Scientist: The target is a CENP-V/GFA domain-containing protein from Dothideomycetes: MGKGSCYCGKVSFTYEGEPLNKAICHCTDCQKISGSAYTTNIIVPVEGFNISGTPKKYSAKAATGREVTTVFCGDCGSPLWREGEMSKDTLVVRAGSLDDKGALTAAKPLAEVYTNDRAGWLGEQEGTKQFPEMF

The starting binder is a nanobody: EVQLVESGGGLVQPGGSLRLSCVGSGRFDDYIAQGWYRQAPGQEPEFLARIAFIGLLKYADSVKGRFTISRDLAKSTVYLQMDYLKPEDTAVYYCNAILSEDRENAWGQGTQVTVSS

Computed backbone of the complex, before any changes:
Amino acid sequence: MGKGSCYCGKVSFTYEGEPLNKAICHCTDCQKISGSAYTTNIIVPVEGFNISGTPKKYSAKAATGREVTTVFCGDCGSPLWREGEMSKDTLVVRAGSLDDKGALTAAKPLAEVYTNDRAGWLGEQEGTKQFPEMF
Amino acid sequence: EVQLVESGGGLVQPGGSLRLSCVGSGRFDDYIAQGWYRQAPGQEPEFLARIAFIGLLKYADSVKGRFTISRDLAKSTVYLQMDYLKPEDTAVYYCNAILSEDRENAWGQGTQVTVSS
């Protein structure tokens, strides 16, 4: 059971079990959405994911052709998770939104995606698989 | 050497369901993707579905909505759930994996699926 929330606390969530995967994404969409050079993510099942509060959503078609919905707090702006990015049955949760002690350390990525878009001053993270795009 | 073993094929009536399994001899982090193909007699092999290491799914248009790929990392197993089967789904179904080390494809031996009354 893991948990997270937005900066102001008005939106929170829980998920069950261990993440299905953990990754850094360097793509230009993630750069824009986060305002950062990359995002850190855990991938969790939709099943067993519970939400408190009323987040806002924004949907757009990703480079993969999938419709991807970004979910965020409408009051404080915190990005929280994305829907439909990998599959309709999984969520890509922003690891920085996790509340459990040590959660961001435990979210150490197994992979980096869109390394073609990695900022030139960043190196590879130790122990990760490197993917120029999603695959 | 990585080995892939398919199971779950058989005879099923039209409209029925089957679940194929594919067990890999290596760890899942040795693969960048796993997938399913099929080949009917006299036909070219057909891509059906793929799951990338990160979890990205892709389906052929011909099976979208009827077939579902999934995996169990702890068991080094990838699955193909096939629903609403039709006679034209009759084929040998092959599991495939793309290896991290050299990006080469590994193939299973195949499992026969026959959809007939």

Numbering each chain sequentially, how does it sit?

Colleague: Structures and outcomes here are all computed by a predictive model, not measured. The binder's CDR2 does much of the touching. F53 lies against the target's A111, K129 and F131 and makes a backbone hydrogen bond to N21, while I54 meets A23, I43, M86 and V113. Binder L56 covers target M86 and M134, and L57 pairs backbones with M86. Binder A33, R50 and A52 gather around target F135. From CDR1, D29 reaches target K129 and I32 meets F131.

Scientist: The first candidate changes S to Y at position 100, in CDR3. Should we expect it to gain binding?

Colleague: Yes, a gain is predicted, and it becomes the parent. Serine only grazes the target's K129. Tyrosine rests against K129 and F131 and hydrogen-bonds to the Q130 backbone, so it probably helps by offering both a broad ring and a polar group.

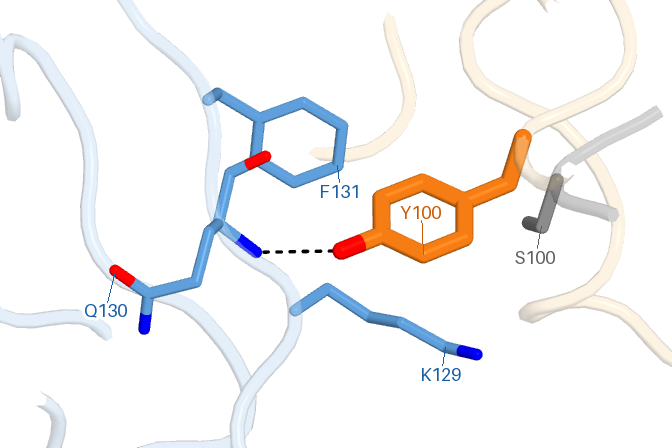
S to Y at position 100 beside target K129, Q130 and F131, with the old side chain gray, the new orange and the target blue. Each close-up shows one of several predicted models, with close polar atoms joined by dashes; only those that persist from model to model count as bonds in the text.

Scientist: Do R to K at 50, G to E at 55 and R to N at 103 together reduce affinity?

Colleague: Yes, predicted affinity falls sharply, and no reliable pose emerges. In the parent, R50 leans on the target's F135, G55 brushes M86, and R103 skims P132 and F135. I can't separate their effects.

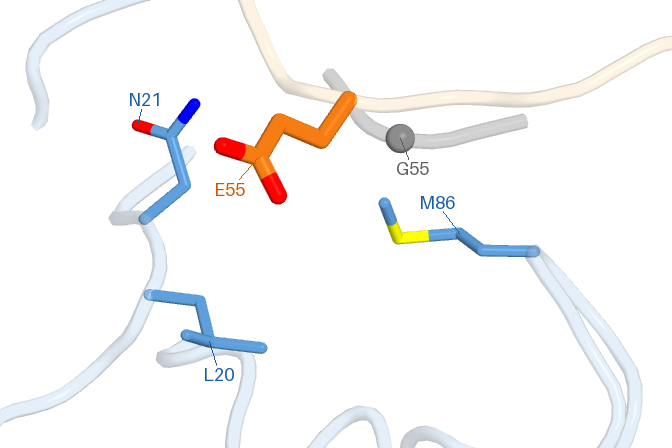
G to E at position 55, with target L20, N21 and M86.

Scientist: What is the expected outcome of R to L at 103 alone?

Colleague: Likely much weaker binding than the parent, again without a trustworthy pose. The arginine's faint contact with the target's P132 and F135 doesn't explain so large an effect.

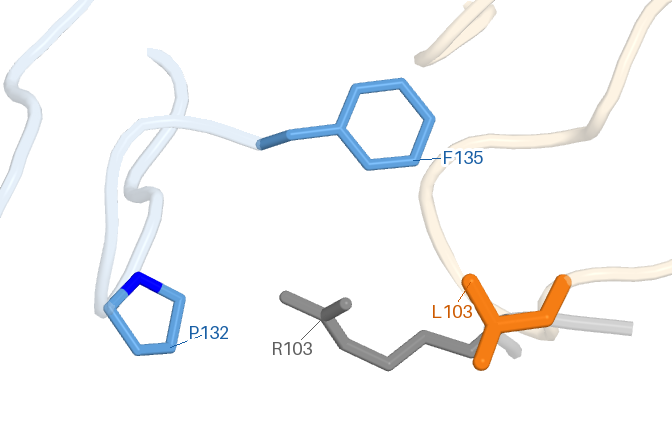
R to L at position 103, with target P132 and F135.

Scientist: Is L to V at 57, in CDR2, a gain-of-binding mutation?

Colleague: No, it is predicted to be neutral, so the parent stays. Like leucine, valine makes backbone hydrogen bonds to the target's R66 and M86 and touches S87. Main-chain bonds can survive a shorter side chain.

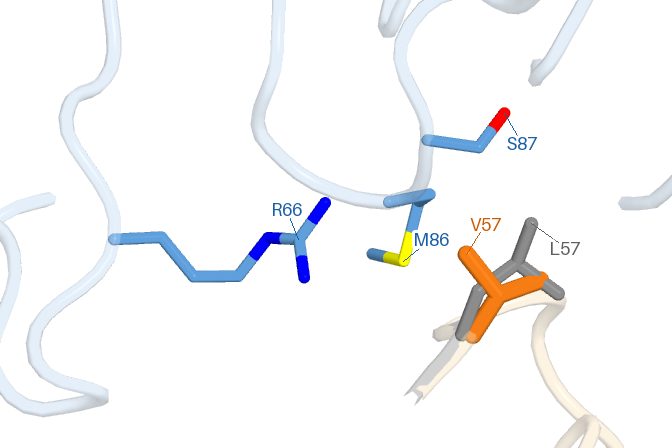
L to V at position 57, with target R66, M86 and S87.

Scientist: Does affinity drop if L to V at 57 comes with I to V at 32 and K to Q at 58?

Colleague: No, predicted affinity rises, and all three carry forward. V32 keeps isoleucine's contacts with the target's F131 and F135, and position 57 is bonded as before. Position 58 goes from grazing R66 to grazing F135, while binder I54 slips off N21, A23 and I43. V57 alone is neutral, so the other mutations presumably contribute, but the contacts don't show how.

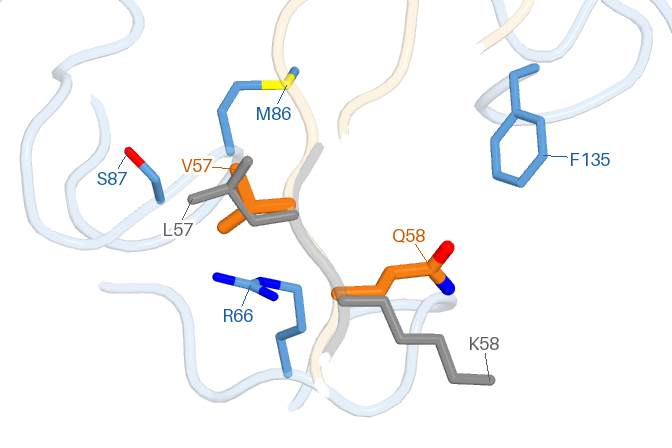
L to V at 57 and K to Q at 58, with target R66, M86, S87 and F135.

Scientist: How should D to N at 29, R to S at 50 and V to M at 57 compare with this parent?

Colleague: Likely about level, and they aren't kept. N29 loses the backbone hydrogen bond to the target's K129, and S50 no longer reaches F135, which suggests those contacts are dispensable here. M57 preserves the backbone bonds to R66 and M86.

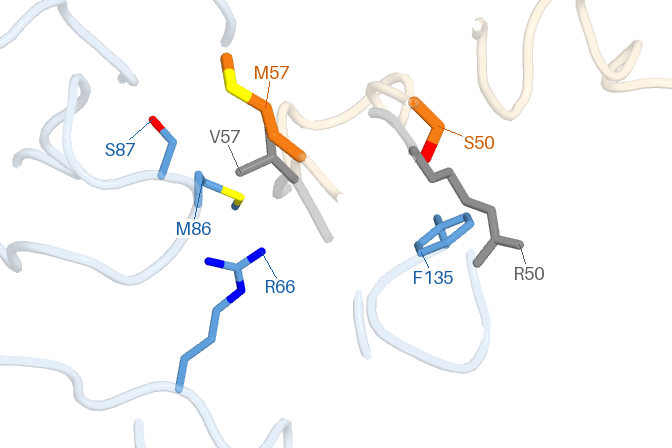
V to M at 57 and R to S at 50, with target R66, M86, S87 and F135.

Scientist: Do L to I at 56 and Y to L at 100 gain binding?

Colleague: No, the model predicts a large loss. I56 keeps leucine's contacts and adds the target's T64. L100 still touches K129 and F131 but loses the hydrogen bond to Q130. Binder D30 gains a salt bridge to K129, and R50 leaves F135. The missing tyrosine is a plausible cause, though neither mutation is isolated.

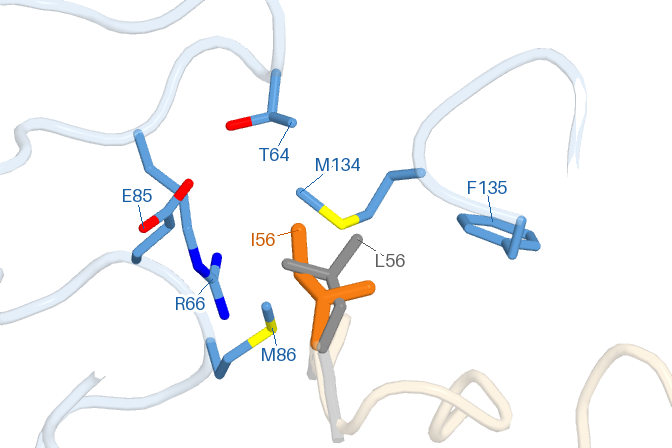
L to I at position 56, with target T64, R66, E85, M86, M134 and F135.

Scientist: Do V to L at 32 and F to I at 53 weaken affinity?

Colleague: Yes, severely in the prediction, which finds no dependable pose. The parent's F53 spreads over the target's L110, A111, K129 and F131, and V32 meets F131 and F135. Reshaping both may spoil the fit around F131.

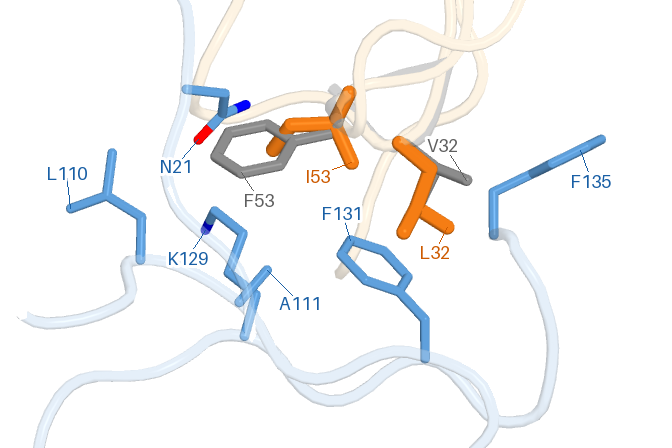
F to I at 53 and V to L at 32, laid onto the parent's pose, with target N21, L110, A111, K129, F131 and F135.

Scientist: What should we expect from Y to S at 100 with R to G at 103?

Colleague: Likely a major impairment. Serine gives up the target's F131 and the Q130 hydrogen bond, undoing the earlier gain. In this parent R103 hydrogen-bonds to the backbone of target F135, and glycine makes no lasting contact. Both losses could matter.

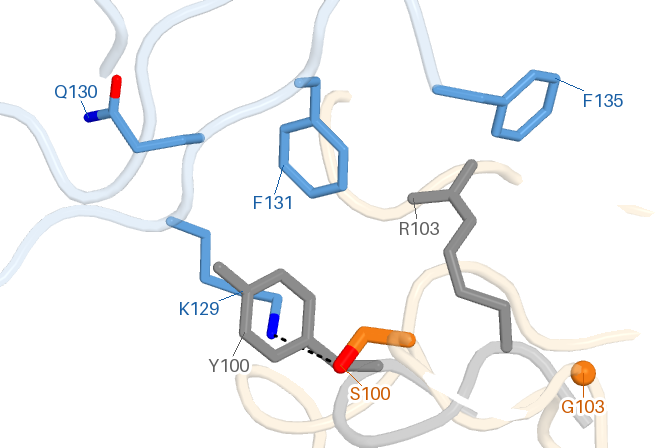
Y to S at 100 and R to G at 103, with target K129, Q130, F131 and F135.

Scientist: Would F to L at 53 with Q to L at 58 count as a gain?

Colleague: No, predicted binding drops steeply. L53 keeps the target's N21 and K129 but loses L110, A111 and F131. Position 58 only brushes F135 either way, so I suspect the missing ring.

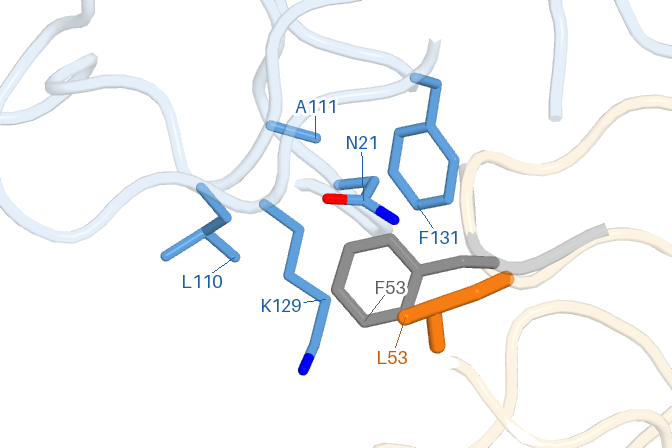
F to L at position 53, with target N21, L110, A111, K129 and F131.

Scientist: Do F to Q at 53 and I to T at 54 cost affinity?

Colleague: Yes, a great deal is the prediction, and the pose is uncertain. Besides removing the ring, this replaces the isoleucine lying on the target's M86, V113 and M134. Polar side chains probably suit this largely nonpolar surface poorly.

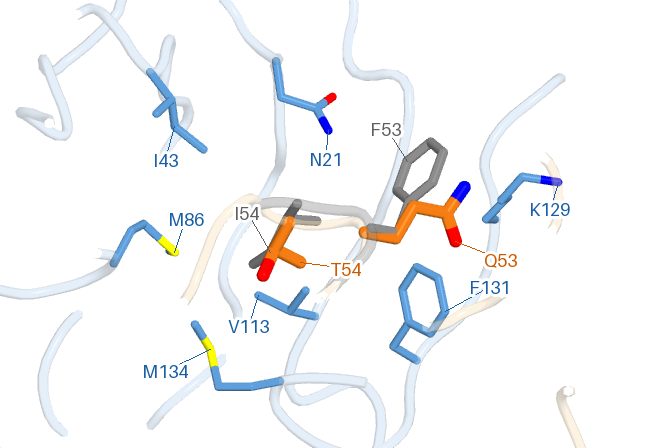
F to Q at 53 and I to T at 54, laid onto the parent's pose, with target residues including M86, V113 and F131.

Scientist: And the outlook for D to N at 29, V to I at 32 and A to L at 52?

Colleague: Likely weaker than the parent. N29 lets go of the target's K129, while I32 and L52 keep their positions' contacts. Nearby, binder I54 shifts from V113 to F135, R50 leaves F135 and L56 leaves M134. The bulkier leucine may displace CDR2, but that is an inference.

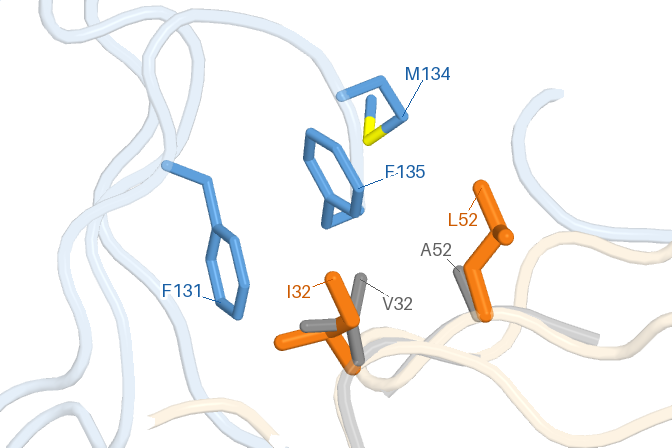
V to I at 32 and A to L at 52, with target F131, M134 and F135.

Scientist: Does R to I at 103 gain binding?

Colleague: No, a large loss is predicted. Isoleucine loses the hydrogen bond to the target's F135 backbone, binder V32 and R50 also leave F135, and I54 leaves M134. Arginine may help position the target's C-terminal end, which would also fit the leucine result.

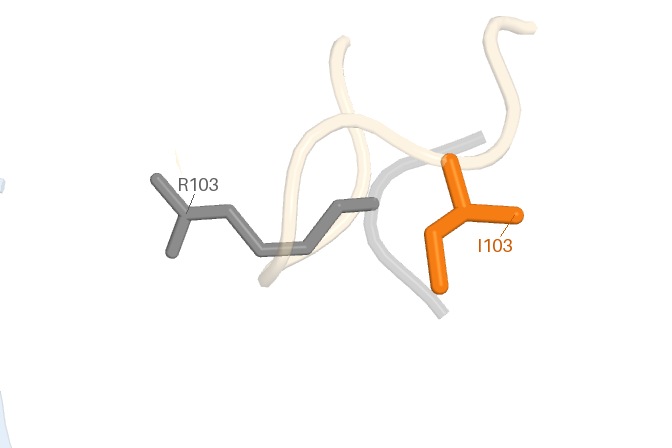
R to I at position 103, with the old binder laid onto the new pose and no target residue near enough to draw.

Scientist: Is affinity lowered by F to Y at 53 and Y to H at 100?

Colleague: Yes, predicted affinity declines. Y53 keeps most of phenylalanine's contacts but loses the target's L110. H100 stays on K129 and F131 without the Q130 hydrogen bond. This pair alone can't tell us which matters.

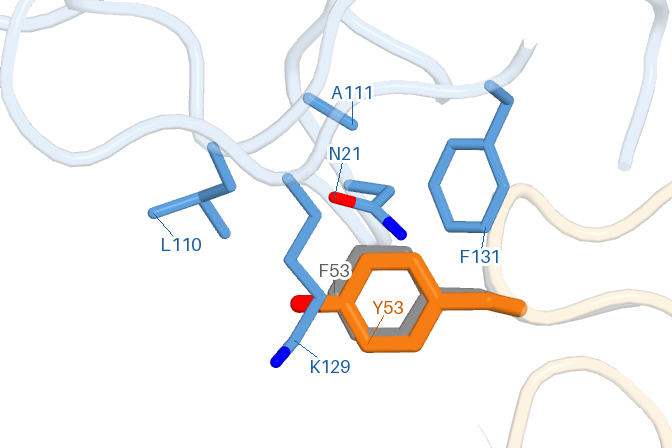
F to Y at position 53, with target N21, L110, A111, K129 and F131.

Scientist: What is expected of I to L at 54, G to P at 55 and Y to W at 100?

Colleague: Likely far poorer binding, with no credible pose. Proline could distort CDR2 beside the target's M86, leucine could fit V113 differently, and tryptophan lacks tyrosine's hydroxyl. Any might be responsible.

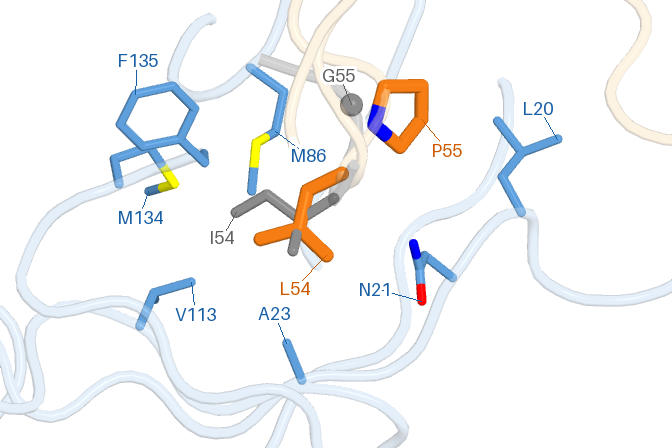
I to L at 54 and G to P at 55, with target residues including M86, V113 and M134.

Scientist: Is Y to H at 100 a gain on its own?

Colleague: No, it is predicted to lose binding. Histidine touches the target's K129 and F131 but misses the Q130 backbone, probably because it is shorter, and binder L56 leaves F135. This could account for the decline when it accompanies Y53.

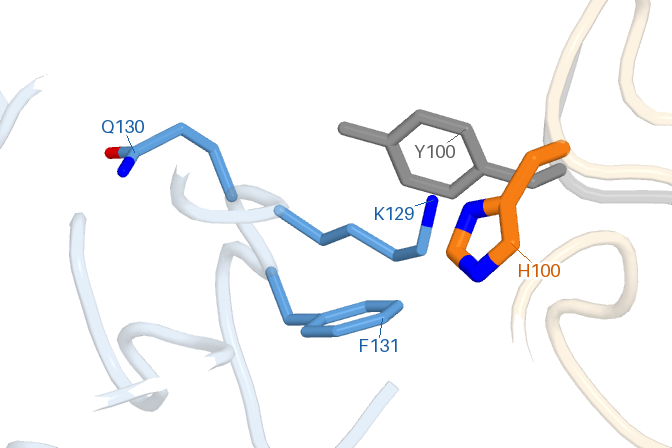
Y to H at position 100, with target K129, Q130 and F131.

Scientist: Does F to I at 53 by itself reduce affinity?

Colleague: Yes, drastically by prediction, leaving no convincing pose even with V32 intact. A branched aliphatic side chain apparently can't replace the flat ring against the target's L110, A111, K129 and F131.

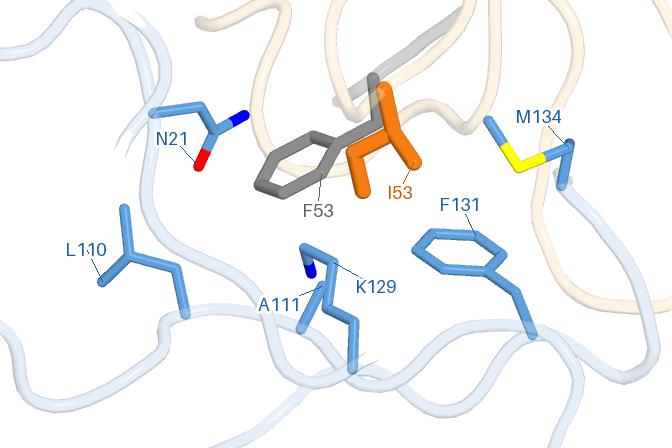
F to I at position 53, laid onto the parent's pose, with target N21, L110, A111, K129, F131 and M134.

Scientist: How should F to R at 28 and L to W at 56 fare?

Colleague: Likely better than the parent, and both are kept. F28 only skims the target's N21, whereas R28 hydrogen-bonds to the L20 backbone. W56 retains R66, M86, M134 and F135 and extends to T64. The new bond, the wider ring or both could help.

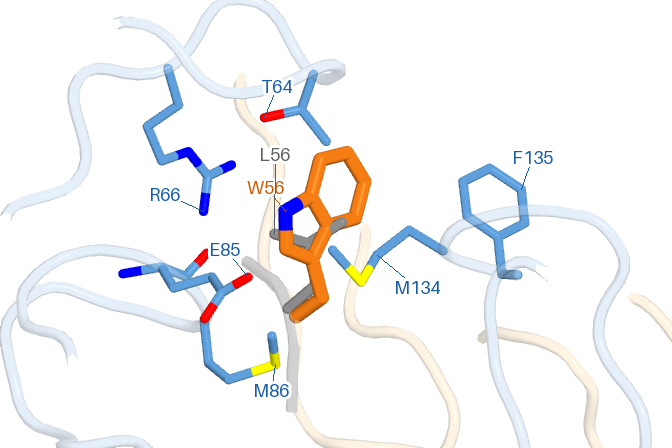
L to W at position 56, with target T64, R66, E85, M86, M134 and F135.

Scientist: Which design is best overall?

Colleague: That last candidate, carrying R28, V32, W56, V57, Q58 and Y100. It is predicted to bind far better than the start, with a confidently modelled interface: EVQLVESGGGLVQPGGSLRLSCVGSGRRDDYVAQGWYRQAPGQEPEFLARIAFIGWVQYADSVKGRFTISRDLAKSTVYLQMDYLKPEDTAVYYCNAILYEDRENAWGQGTQVTVSS

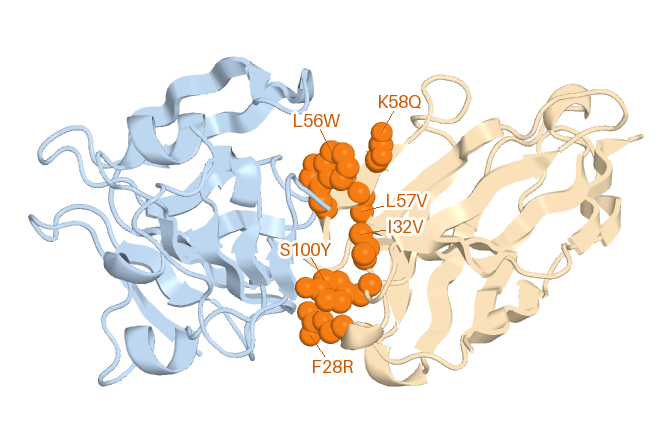
The final complex, with the target pale blue, the binder pale orange and side chains that differ from the start as orange spheres.

Scientist: So what does this target want from a binder?

Colleague: The predictions favor aromatic rings around the target's K129 and F131: phenylalanine at binder position 53, and tyrosine at 100, which also bonds to Q130. They favor nonpolar cover for target M86, V113, M134 and F135 from binder V32, I54 and W56, with R28 reaching the L20 backbone, although those choices are never tested singly. Position 57 works mainly through its backbone and accepts leucine, valine or methionine.

They also favor keeping R103, even though it isn't among the final design's firm contacts. Avoid aliphatic residues at 53 or 103 and serine or histidine at 100. Enlarging A52 or G55 looks risky too, though that evidence comes only from combined mutations.